Biochemist: The target is a CIA30 family protein: MSDLSENMILDFTETPVVSTWEAIDDRIMGGCSQSRPEYVDKVGLRFSGTVSLENNGGFASIRSNSSIYNLGKYSGLKLRLRGDGKTYKLSLRTDLFFDGVSYQAAFTTQQDVWQEISLPFEDFTATHHGIKLTTVAPLDTSKVESFGLFIADKQEGPFQLEIAWAKGA

The starting minibinder is: MKKFYAVVLDYSKGTDEFTPVDKEFDSVNEVVEWLKDYFGVEDSEPIDFDSFSAKDENDEDVGGVIIFESEEEREEFLQ

Structural biologist: Every structure and shift in binding here is predicted, not measured.

Biochemist: Binder E45 sits near the like-charged D153 of the target. Does E45D weaken or strengthen the grip?

Structural biologist: It greatly weakens the predicted grip, and no reliable pose emerges. The charge is unchanged, so the shorter side chain may be responsible.

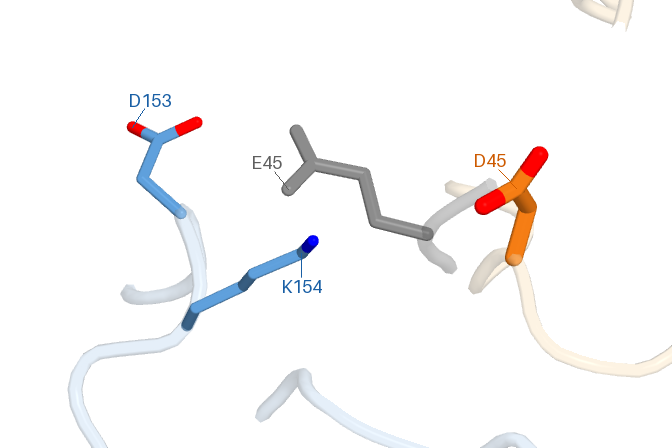
E45D beside target D153 and K154, with the old side chain gray, the new one orange and target residues blue. Dashes in these pictures mark polar contacts in a single prediction; the discussion ignores those that don't recur across predictions.

Biochemist: Binder S51 rests against target H129 and hydrogen-bonds to its backbone. Is the S51A mutant stronger or weaker than the running best?

Structural biologist: Neither; predicted binding is about equivalent, so serine stays. Alanine still touches H129, and the hydrogen bond seems dispensable in this design.

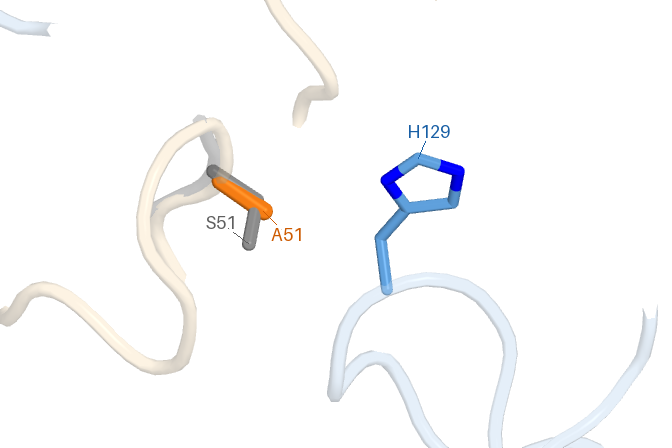
S51A beside target H129.

Biochemist: Binder L35 and E76, in separate helices, make no lasting target contact. What's the likely effect of L35F/E76A?

Structural biologist: Likely a gain in binding, making this the running best. Neither new residue steadily touches the target, but binder S44 gains a backbone hydrogen bond to target K154, and binder E69 meets target I28, while some other packing is lost. The effect may be indirect, and neither change can take sole credit.

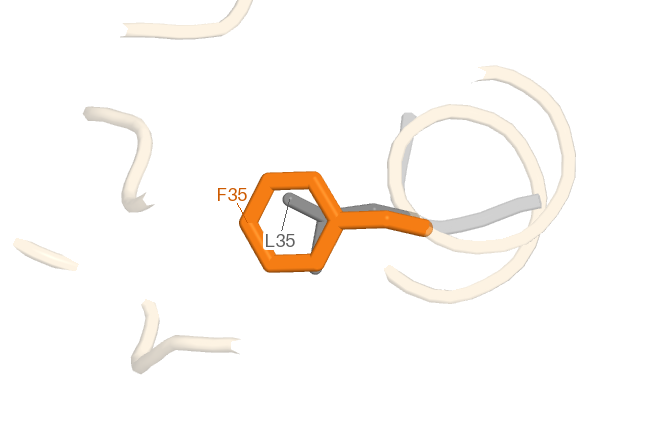
L35F, with no target residue close enough to draw.

Biochemist: Binder G64, in the fourth strand, grazes target I131. Does G64L loosen or tighten the grip?

Structural biologist: It loosens the modelled grip sharply. Leucine presses against I131, but binder L9 loses that residue and binder Y11 loses target K132. The added bulk probably displaces these neighbours.

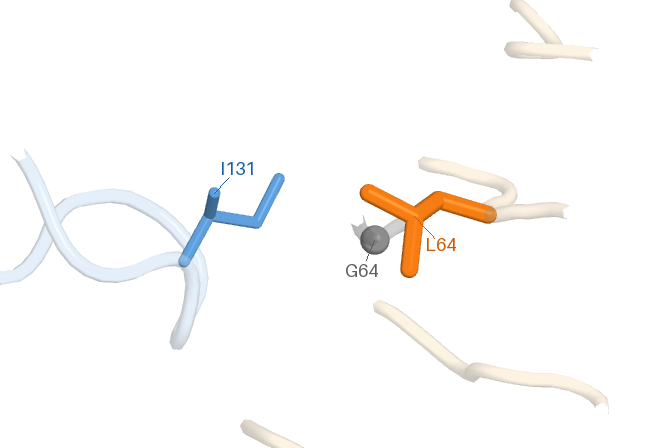
G64L beside target I131.

Biochemist: Binder loop residue F49 lies against target I24, I28 and F59. Is F49W a stronger binder or a weaker one?

Structural biologist: A far weaker one, by prediction. The binder docks differently, with tryptophan touching target I28, M29, F59, F98 and F150. The larger ring may not fit the original hydrophobic patch.

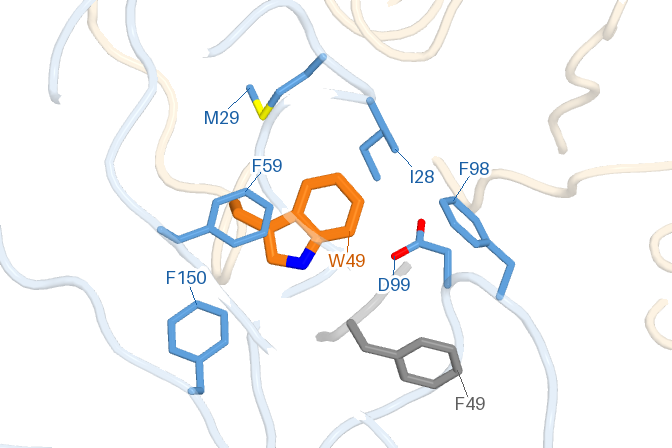
F49W, with the old binder laid onto the new pose, near target I28, M29, F59, F98 and F150.

Biochemist: Binder S51 still bonds to the backbone of target H129. What's the likely effect of S51A with L35F/E76A present?

Structural biologist: Likely a loss in binding. Alanine again keeps the packing without the bond, but now binder D48 also loses a hydrogen bond to the backbone of target G130. Serine's value apparently depends on its surroundings.

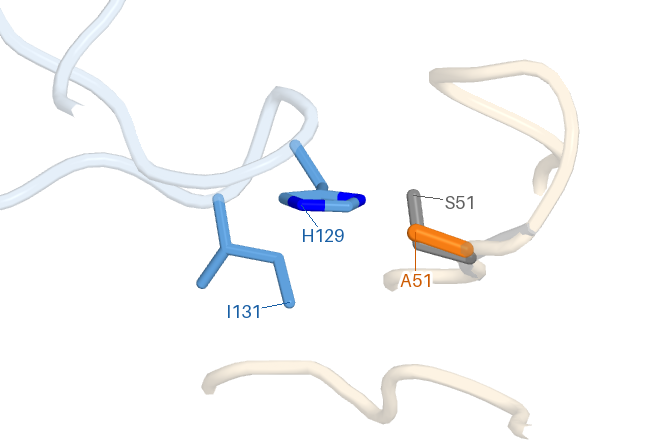
S51A beside target H129 and I131.

Biochemist: Binder F52, in the third strand, contacts target M29 and N56. Does F52M weaken or strengthen the hold?

Structural biologist: It severely weakens the computed hold. The pose changes, and methionine only brushes target H129. A rigid aromatic ring may seat the binder against those loops better than a flexible chain.

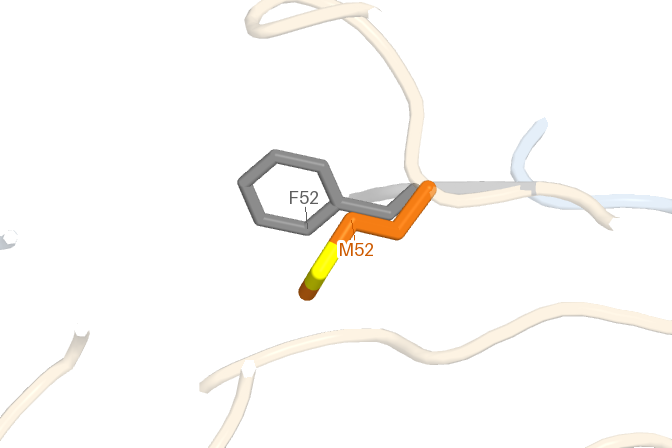
F52M, with the old binder laid onto the new pose and no target residue close enough to draw.

Biochemist: Binder P46, in the second strand, nestles against target M29, G57 and G58. Which describes P46S, stronger or weaker?

Structural biologist: Weaker, as modelled. Serine keeps the glycines but loses M29, as does binder F52. Despite new contacts elsewhere, a small polar side chain probably leaves this site underfilled.

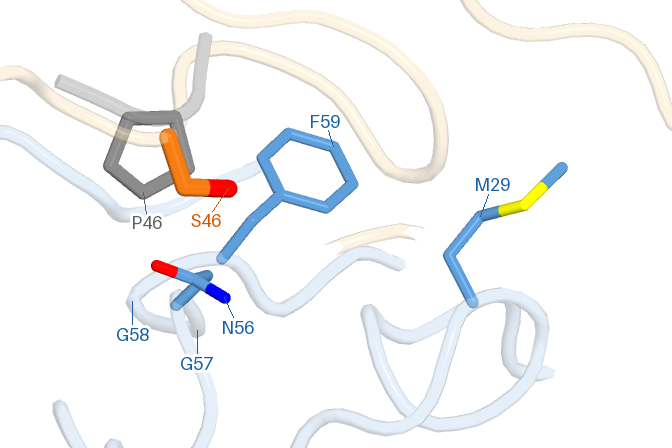
P46S among target M29, N56, G57, G58 and F59.

Biochemist: Next along the binder, I47 touches target G130 and I131. What should we expect from I47M?

Structural biologist: Likely a loss in binding. Methionine keeps only G130, and binder S44 and D48 lose hydrogen bonds. Branched isoleucine generally suits strands and may fit better against I131.

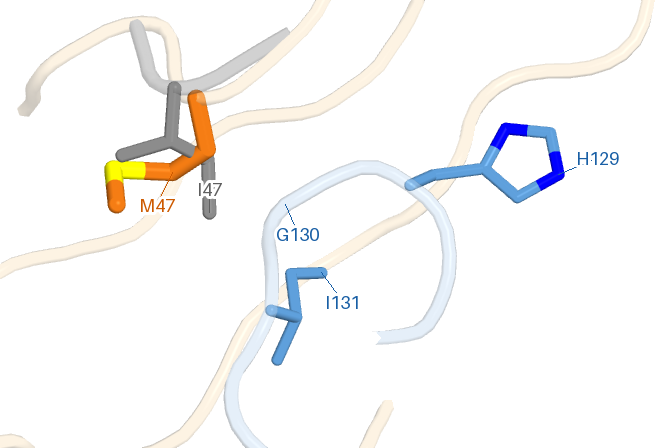
I47M beside target H129, G130 and I131.

Biochemist: Binder loop residue F18 leans on target H128 and I131. Does F18L strengthen or weaken the grip?

Structural biologist: It weakens the predicted grip. Leucine loses H128 and scarcely reaches I131, suggesting that it takes the ring to span both.

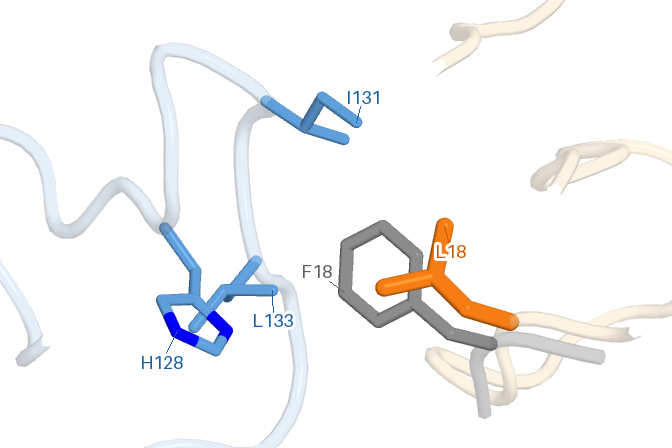
F18L beside target H128, I131 and L133.

Biochemist: Binder D50 and S51 both hydrogen-bond to target H129. Is D50N/S51Y stronger or weaker than the running best?

Structural biologist: Far weaker, in the prediction. The pose shifts: N50 bonds to target R93 and G100, while Y51 meets target V101 and T127. Losing H129 plausibly matters, though the two changes cannot be separated.

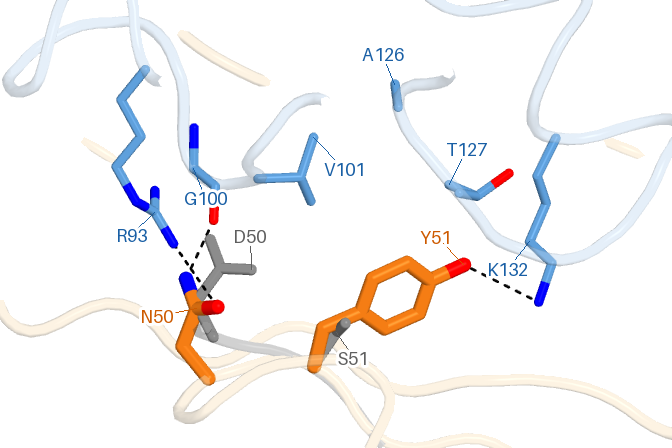
D50N/S51Y, with the old binder laid onto the new pose, near target R93, G100, V101 and T127.

Biochemist: Back to binder P46, against target M29, G57 and G58. What's the likely effect of P46R?

Structural biologist: Likely a gain in binding, and it joins L35F/E76A in the running best. Arginine lies against target D26, G57 and F59 and hydrogen-bonds to the backbones of M29 and N56. Contacts elsewhere shift much as with serine, so arginine's own reach and hydrogen-bond donors probably make the difference.

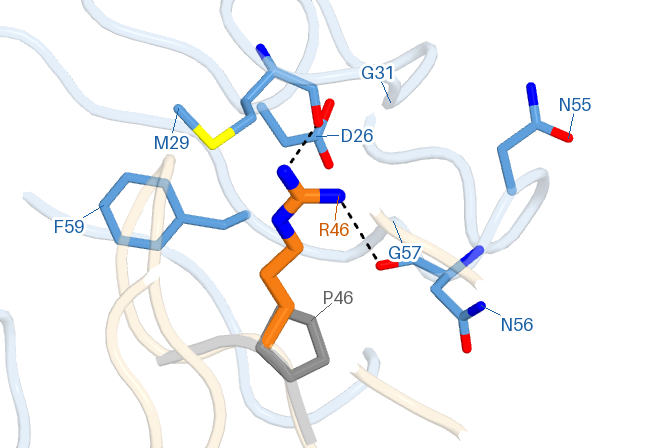
P46R among target D26, M29, N56, G57 and F59.

Biochemist: Binder E45 now bonds to the backbone of target D153, despite their like charges. Does E45K loosen or tighten the grip?

Structural biologist: Neither; the computed grip is essentially unchanged, so glutamate stays. Lysine forms a salt bridge with D153 and touches target K154, perhaps just offsetting the lost backbone bond.

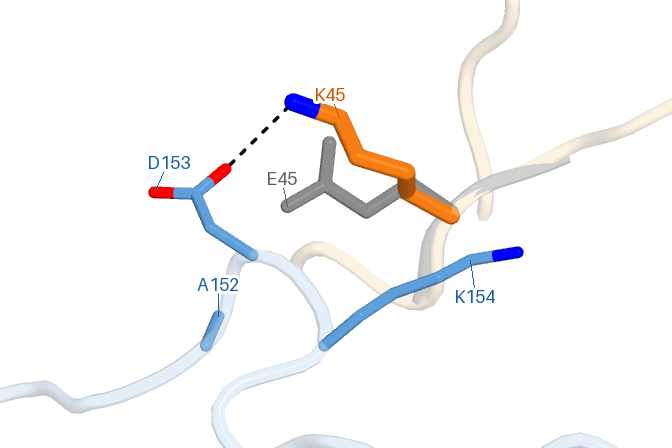
E45K beside target A152, D153 and K154.

Biochemist: Binder loop residue D59 has no persistent target contact. Is the D59G mutant stronger or weaker?

Structural biologist: Neither; it is expected to bind about equally and isn't kept. Glycine makes no persistent contact either, which probably explains the tolerance.

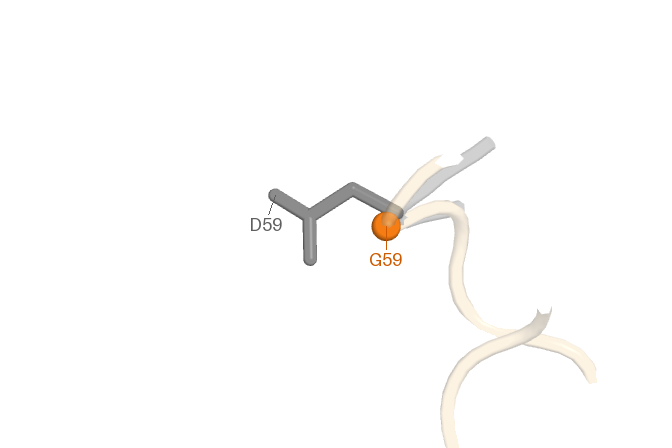
D59G, with no target residue close enough to draw.

Biochemist: Binder L9, in the first strand, skims target I131, K132 and L133, while binder D50 touches target M29 and both packs against and bonds to H129. What's the likely effect of L9Q/D50T?

Structural biologist: Likely a large loss in binding. Glutamine only grazes I131, and threonine keeps M29 and the bond but stops packing against H129. Binder Y11 and R46 lose bonds to target K132 and M29 respectively, and binder F18 loses target H128. Despite some new contacts, the disturbance seems to spread, and either change could be responsible.

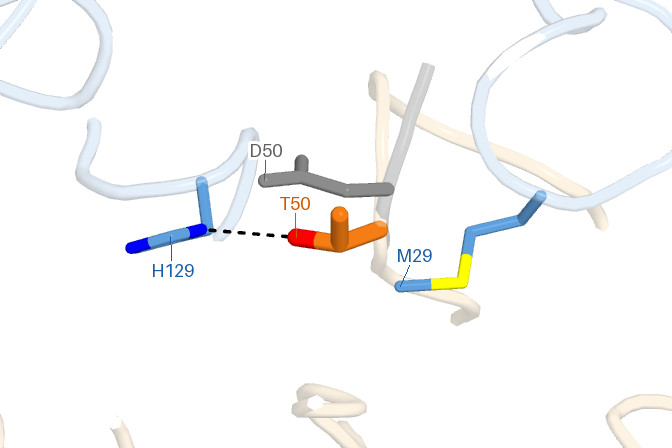
D50T beside target M29 and H129.

Biochemist: Which design comes out best?

Structural biologist: L35F/P46R/E76A, predicted to bind far better than the start: MKKFYAVVLDYSKGTDEFTPVDKEFDSVNEVVEWFKDYFGVEDSERIDFDSFSAKDENDEDVGGVIIFESEEEREAFLQ

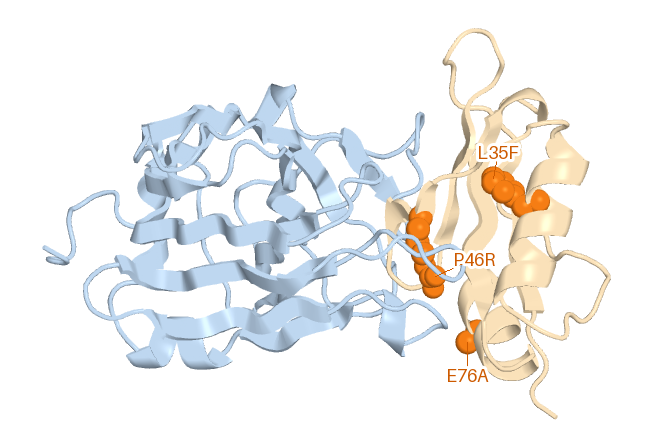
The final complex, with the target pale blue, the binder pale orange and side chains that differ from the start as orange spheres.

Biochemist: What does this target want from a binder?

Structural biologist: The predictions favor an interface centred on binder positions 46 to 52: arginine at 46 to reach target loop backbones, branched isoleucine at 47 against target I131, phenylalanines at 49 and 52, and small hydrogen-bonding D50 and S51 at target H129. Binder F18 adds an aromatic ring across target H128 and I131, and L35F/E76A is best kept as a pair.

Binder D16 bonds to target T134 and T135, and binder D43, D48 and D61 pair with target K154, R63 and K132 respectively, though no mutant tests these acids.

The predictions disfavor extra bulk at binder positions 49 and 64, losing the rings at 18 and 52, aspartate at 45 and serine at 46.